The binder covered a mostly helical face of HypA, a bacterial hydrogenase maturation factor, where exposed hydrophobic side chains lay among charged residues and beside a short loop. All structures and outcomes below came from a structural model, so they are plausible predictions that no measurement has verified.

Target sequence: MFLYNEIVHELGIARNVLEIIIGEADQRGGRAKSVLLRVGQISGIVPESLEFLIKCLSEGTPAEGLEVKIDIVKPVMVCKSCGEKFTVEELSFYCPKCGGGDCETIEGKDLVIETITLEGDNGS

Starting binder, 85 residues: NNYGFEIDEIIYDEFYGQEIVVILIRVKVKSEEERKEKEKKAKEYFEEIAKKLGLKLLGIHFDEEFFVGFFKKLERMPIFIIVLN

The two are predicted to dock like this:
Amino acid sequence: MFLYNEIVHELGIARNVLEIIIGEADQRGGRAKSVLLRVGQISGIVPESLEFLIKCLSEGTPAEGLEVKIDIVKPVMVCKSCGEKFTVEELSFYCPKCGGGDCETIEGKDLVIETITLEGDNGS
Amino acid sequence: NNYGFEIDEIIYDEFYGQEIVVILIRVKVKSEEERKEKEKKAKEYFEEIAKKLGLKLLGIHFDEEFFVGFFKKLERMPIFIIVLN
């Protein structure tokens, strides 16, 4: 849910994401229609608040009307005790093979702009 | 204020030459009925703020602890226009 510190952090992220999207579209002579974001489940980002902020910020910019789609990426960890690599389910951070809790995260902490889709007239 | 809301934070920013204001009001409700009534009142409150401060209300997000209003300024005067006087 929303925490005070989270909205300030997510506003900064939304600004950065929009700058990248607008820049990529402009470099290709087009206008962004939609974006697919991959949001790590343990990134600290609240997907609903990020989407809200991106849409509000985009008004009055070249990205106005941008459609935002978010995929949530589950964490992948490696157990330091037995070496087992596993996807974290239901936020259980214990190795499913040996039961150990000394695990290192290798995926699920990041935000990635996966796909930017341009409007069909962007070549004209 | 006449709506009984407490502003928790006001965030100022700028993006693409537009001044941004984000206002958080803290909400504590004990029932779904009270929440729906407060959501309705919050919309009225944010629209009144927009009118009084000359802002455009772009969106409202309702969360468990906070209601969030996102605003931009309606108009900005370019500096070069001022110099022409």

The starting binder laid its beta strands across this face. Its Phe15 and Tyr16 covered the region around target Leu18, Ile22 and Thr61, its Asp13 formed a salt bridge with target Arg15, and its Phe70 met target Phe52, Leu53, Cys56 and Leu57. Each candidate added mutations to the working design, the best binder up to that point, and was compared with it.

## Candidate 1: positions 60 and 70

With phenylalanine in place of Ile60 and tyrosine in place of Phe70, predicted binding was greatly reduced. The model could no longer place the binder reliably, leaving no new contacts to interpret. Ile60 had only grazed target Phe52, while Phe70 had occupied a hydrophobic patch. Burying a hydroxyl there may have been costly, though either mutation could have been responsible.

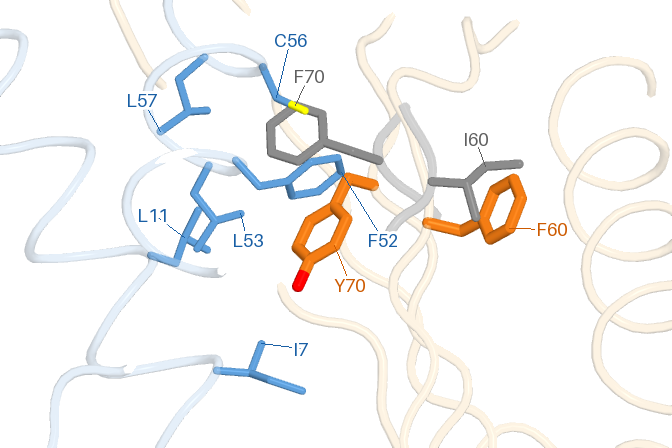
Tyr70 and Phe60 near target Phe52, Leu53, Cys56 and Leu57, with old side chains gray, new ones orange and target residues blue. In every panel, a dashed line is a polar contact in that particular model; the text counts only contacts that most of the models share.

## Candidate 2: positions 22 and 63

Isoleucine in place of Val22, together with valine in place of Asp63, was expected to help, and this became the working design. The longer Ile22 reached target Leu11, where valine had made no consistent contact. Val63 gave up aspartate's hydrogen bond to the backbone of target Phe2 and only brushed target Val46 and Ser49.

The binder also shifted, bringing its Ile81 and Val83 onto target Phe52, while its Phe70 left that residue and its Lys56 lost a salt bridge to target Glu59. Added hydrophobic contact plausibly outweighed the losses.

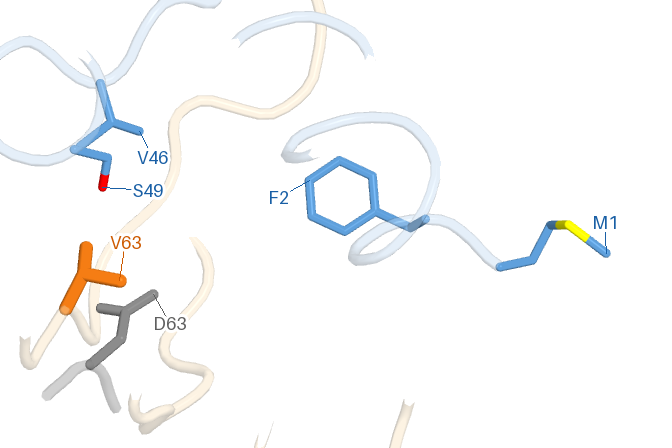
Valine in place of Asp63, with target Met1, Phe2, Val46 and Ser49.

## Candidate 3: positions 68 and 71

Predicted binding was essentially unchanged by isoleucine in place of Val68 and tryptophan in place of Phe71. Ile68 rested on target Phe2 as valine had. Trp71 kept the contact with target Phe93 and added Ile42, but the extra surface brought no evident benefit, and neither mutation was kept.

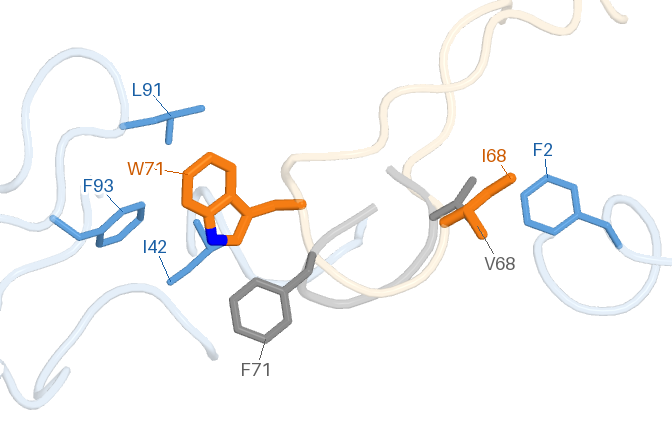
Trp71 and Ile68 with target Phe2, Ile42, Leu91 and Phe93, the old binder overlaid on the new pose.

## Candidate 4: positions 15 and 70

The calculation strongly disfavored serine in place of Phe15 combined with histidine in place of Phe70. Phe15 had spanned target Arg15, Leu18, Glu19, Leu57 and Thr61, and Phe70, at this stage, lay against target Phe93. Neither replacement held a lasting contact, and binder Glu14 lost its backbone hydrogen bond to target Arg15. Small or polar side chains apparently could not supply the packing of the two phenyl rings.

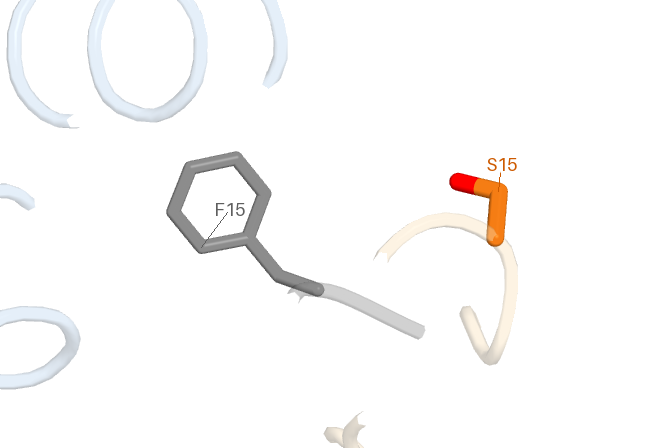
Serine in place of Phe15, the old binder overlaid on the new pose, with no target residue near enough to draw.

## Candidate 5: positions 60 and 70

Lysine in place of Ile60 and alanine in place of Phe70 were predicted to be very damaging. Lys60 skimmed target Phe52 much as isoleucine had, while Ala70 lost the contact with target Phe93. The missing ring seemed the likelier cause, and a restored salt bridge from binder Lys56 to target Glu59 did not compensate.

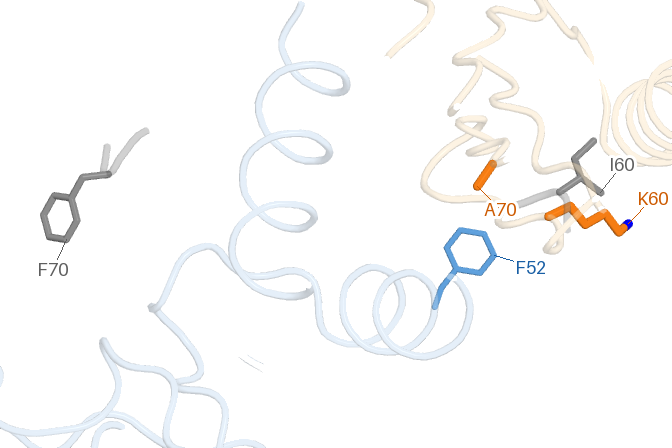
Ala70 and Lys60 with target Phe52, the old binder overlaid on the new pose.

## Candidate 6: positions 14 and 63

Serine in place of Glu14 and isoleucine in place of Val63 were tolerated in the prediction, but gave no gain and were not kept. The hydrogen bond from position 14 to target Arg15 survived, as suits a bond made through the binder's backbone. Ile63 sat more fully against target Val46 than valine had.

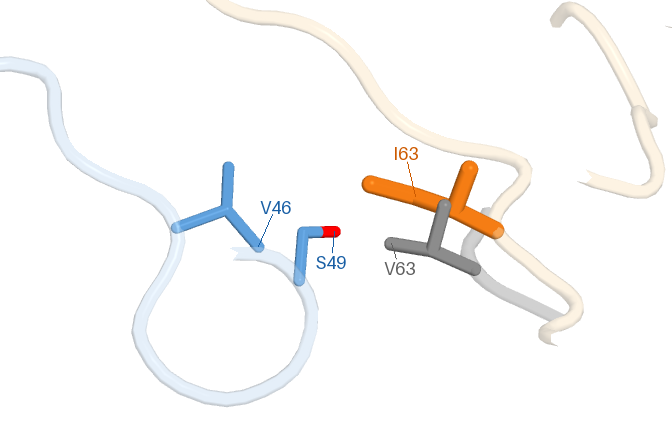
Isoleucine in place of Val63, beside target Val46 and Ser49.

## Candidate 7: positions 9, 58 and 66

This candidate had tryptophan in place of Glu9, histidine in place of Leu58 and tyrosine in place of Phe66, and its predicted binding was reduced. Trp9 stayed on target Tyr4. His58 kept leucine's contact with target Glu59 but lost Cys56. Tyr66 exchanged target Phe2 for Ile7 and added a hydrogen bond to target Ser49. These mixed changes did not identify a culprit.

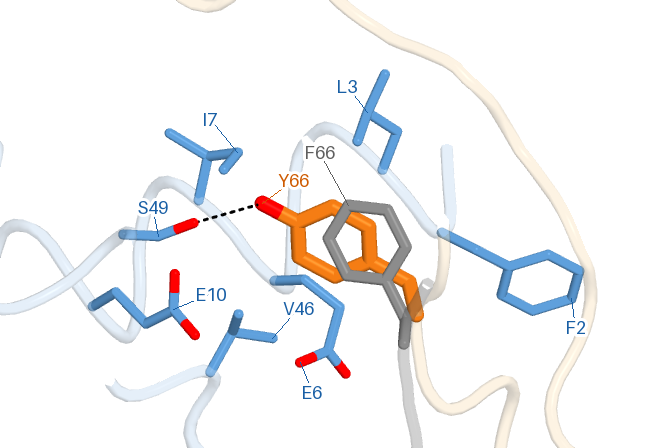
Tyrosine in place of Phe66, among target Phe2, Leu3, Glu6, Ile7, Glu10, Val46 and Ser49.

## Candidate 8: positions 24 and 83

Isoleucine in place of Leu24 and aspartate in place of Val83 improved predicted binding, and both were carried forward. Ile24, a beta-branched residue well suited to a strand, kept target Ile7 and added Leu3. Asp83 gave up valine's packing against target Phe52 and Cys56.

The binder moved again, so that its His61 hydrogen-bonded to target Ser49 and its Val63 met target Leu3, although its Glu64 came near the like-charged target Glu6. The gain may have reflected this new seating as a whole.

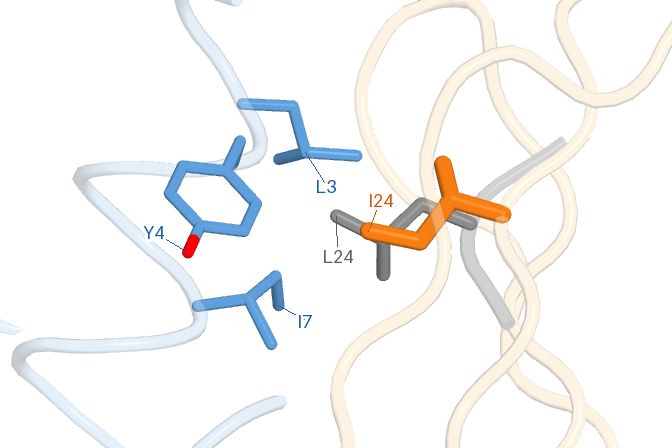
Isoleucine in place of Leu24, with target Leu3, Tyr4 and Ile7.

## Candidate 9: positions 8 and 58

Glutamate in place of Asp8 and lysine in place of Leu58 left predicted binding about level, and the working design stood. Glu8 reached target Tyr4, and Lys58 traded leucine's packing on target Cys56 and Glu59 for a salt bridge to Glu59. Meanwhile binder Ile11 lost target Tyr4 and Ile7, so gains and losses may have cancelled.

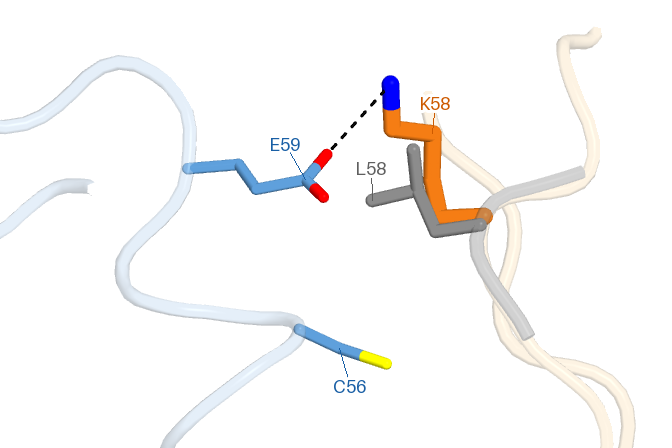
Lysine in place of Leu58, beside target Cys56 and Glu59.

## Candidate 10: positions 12 and 19

The calculation was indifferent to threonine in place of Tyr12 and proline in place of Glu19. Neither position engaged the target consistently before or after, which probably explained the small effect, although binder Gln18 stopped packing against target Gly60. Both mutations were dropped.

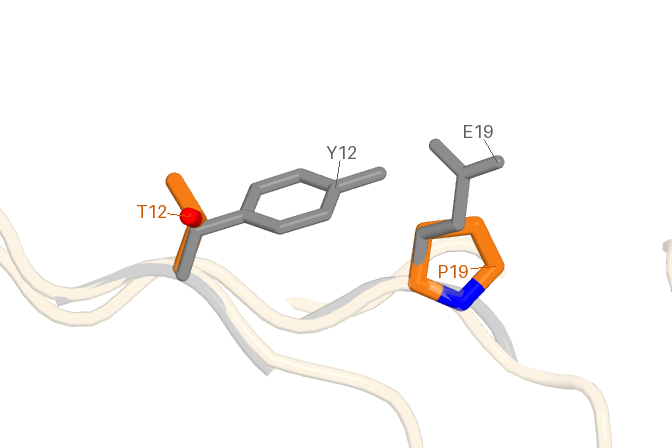
Thr12 and Pro19 on the binder, with no target residue near enough to draw.

## Candidate 11: positions 64 and 70

Methionine in place of Glu64, paired with isoleucine in place of Phe70, was expected to hurt. Met64 removed the charge near target Glu6 and touched target Phe2. Phe70 had by now returned to target Phe52, Leu53, Cys56 and Leu57, and Ile70 reached all but Leu57. Binder Ile11 and Ile24 also lost contacts. A shorter side chain at 70, even a hydrophobic one, seemed to fill the patch less well.

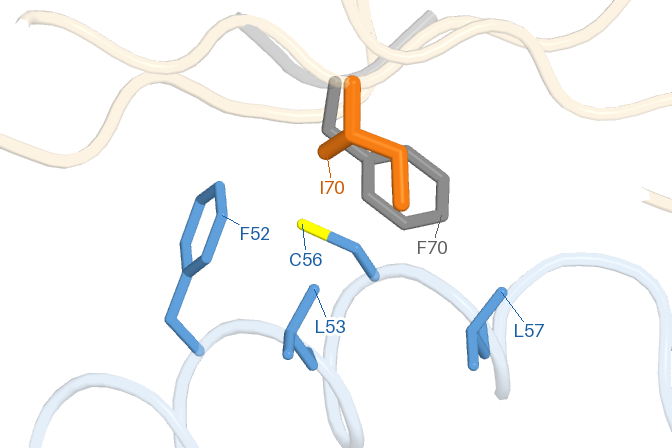
Isoleucine in place of Phe70, with target Phe52, Leu53, Cys56 and Leu57.

## Candidate 12: positions 9, 59 and 70

Lysine in place of Glu9, aspartate in place of Gly59 and asparagine in place of Phe70 sharply reduced predicted binding. No dependable binding arrangement emerged. Glu9 had lain on target Met1 and Tyr4, and Gly59 and Phe70 had both been near target Phe52 and Cys56. Bringing a charge and an amide to that hydrophobic surface was a likely cause.

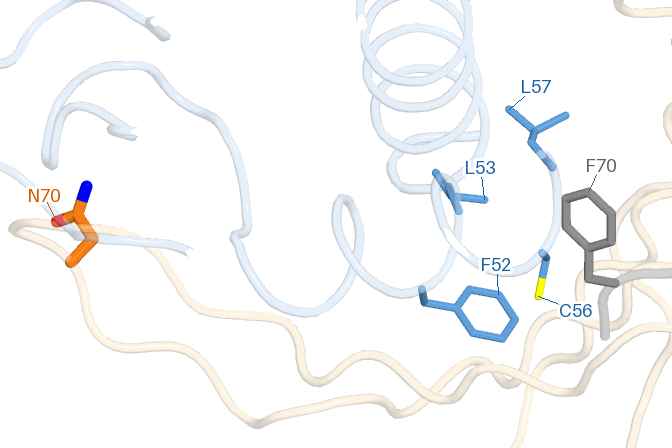
Asparagine in place of Phe70, overlaid on the earlier design's pose, with target Phe52, Leu53, Cys56 and Leu57.

## Candidate 13: positions 14, 20 and 66

Serine in place of Glu14, phenylalanine in place of Ile20 and histidine in place of Phe66 were together predicted to be advantageous, and gave the next working design. Ser14 preserved the backbone hydrogen bond to target Arg15, and His66 stayed on target Leu3. Where Ile20 had touched only target Leu57, Phe20 also reached Leu11. Bridging those leucines was the most plausible source of the gain, especially as Ser14 had appeared in a neutral candidate, but Phe20 was never tested alone.

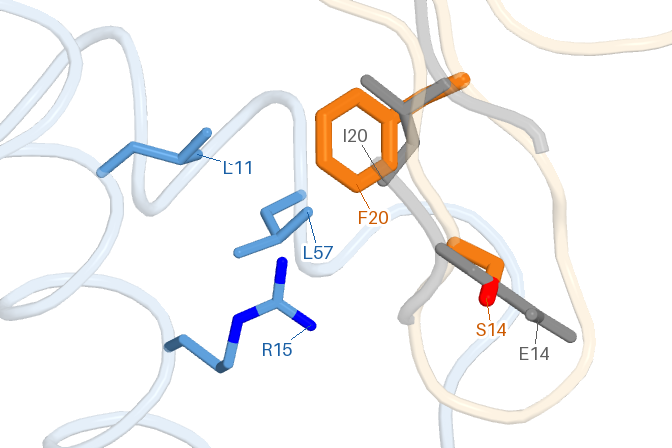
Phe20 and Ser14 with target Leu11, Arg15 and Leu57.

## Candidate 14: positions 11, 20 and 24

Valine in place of Ile11, arginine in place of Phe20 and serine in place of Ile24 were heavily disfavored by the calculation. Val11 moved from target Tyr4 to Ile7 and Val8. Arg20 left both target leucines and hydrogen-bonded to the backbone of target Glu59, while Ser24 kept only a glancing contact with target Ile7. The new polar bond probably could not repay so much lost hydrophobic packing.

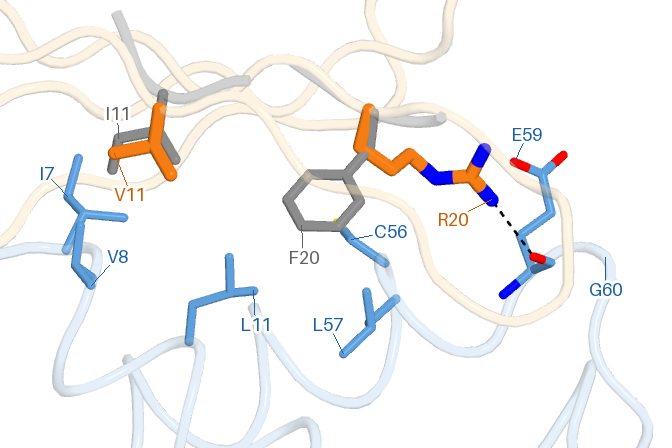
Val11 and Arg20 with target Ile7, Val8, Leu11, Cys56, Leu57, Glu59 and Gly60.

## Candidate 15: positions 16 and 68

Predicted binding fell steeply with methionine in place of Tyr16 and tryptophan in place of Val68. Met16 retained target Ile22 and Thr61 but lost Pro62, a good partner for an aromatic ring. Trp68 left target Phe52 and hardly reached target Phe2 and Leu3. The binder shifted and its Phe20 lost target Leu11, perhaps because tryptophan was too bulky for the space valine had occupied.

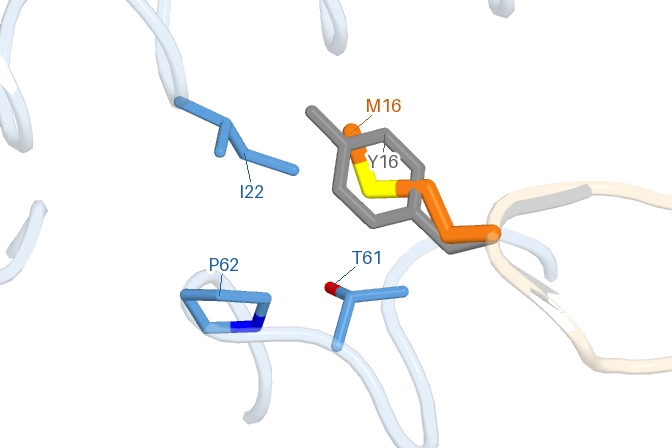
Methionine in place of Tyr16, with target Ile22, Thr61 and Pro62.

## Candidate 16: positions 20, 22 and 64

Tyrosine in place of Phe20, glutamate in place of Ile22 and arginine in place of Glu64 were expected to hurt badly. Tyr20 kept target Leu57 but lost Leu11, and Glu22 set a charged side chain against that same Leu11. Arg64 escaped the repulsion from target Glu6 and hydrogen-bonded to the backbones of target Tyr4 and Gly44. However, the binder moved, losing its Ser14 bond to target Arg15. Polar groups around target Leu11 were a reasonable suspect.

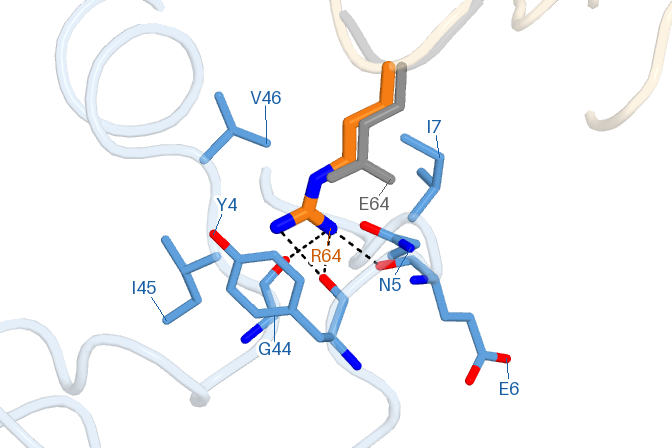
Arginine in place of Glu64, the old binder overlaid on the new pose, with target Tyr4 through Ile7 and Gly44 through Val46.

## What the predictions favored

Candidate 13 was the best overall, with a confidently modelled interface and predicted binding far better than the start. It carried Ile22 and Val63 from candidate 2, Ile24 and Asp83 from candidate 8, and its own Ser14, Phe20 and His66.

Final binder: NNYGFEIDEIIYDSFYGQEFVIIIIRVKVKSEEERKEKEKKAKEYFEEIAKKLGLKLLGIHFVEEHFVGFFKKLERMPIFIIDLN

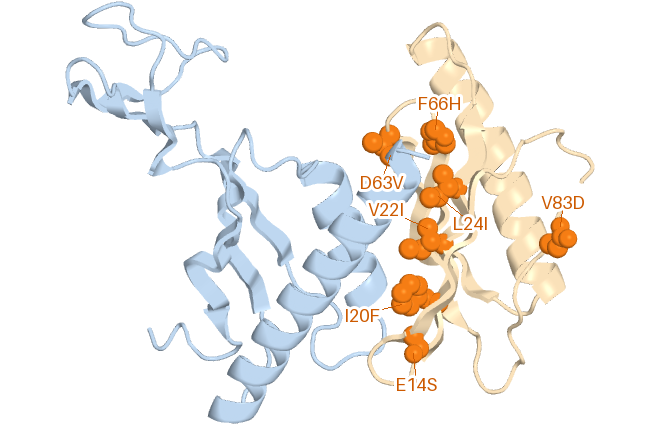
The final complex, with the target pale blue, the binder pale orange and side chains that differ from the start as orange spheres.

The predictions favored broad hydrophobic coverage of HypA's helices, although mutations always came in groups, so individual preferences remained inferences. On the binder, that meant phenylalanine at 70 over target Phe52, Leu53, Cys56 and Leu57, and aromatic rings at 15 and 16 over target Leu18, Ile22, Thr61 and Pro62. It also meant phenylalanine at 20 between target Leu11 and Leu57, isoleucines at 22 and 24 against target Leu11 and Ile7, and a modest aliphatic side chain at 68.

Polar contacts completed the interface: binder Asp13 and the backbone at 14 with target Arg15, binder Lys56 and Lys72 around target Glu59, and binder His61 with target Ser49. Binder positions 12, 14 and 19 appeared permissive. The calculation disfavored every candidate that replaced Phe70 or put a more polar side chain at 15, 20, 22 or 24, even when hydrogen bonds or salt bridges were gained in exchange.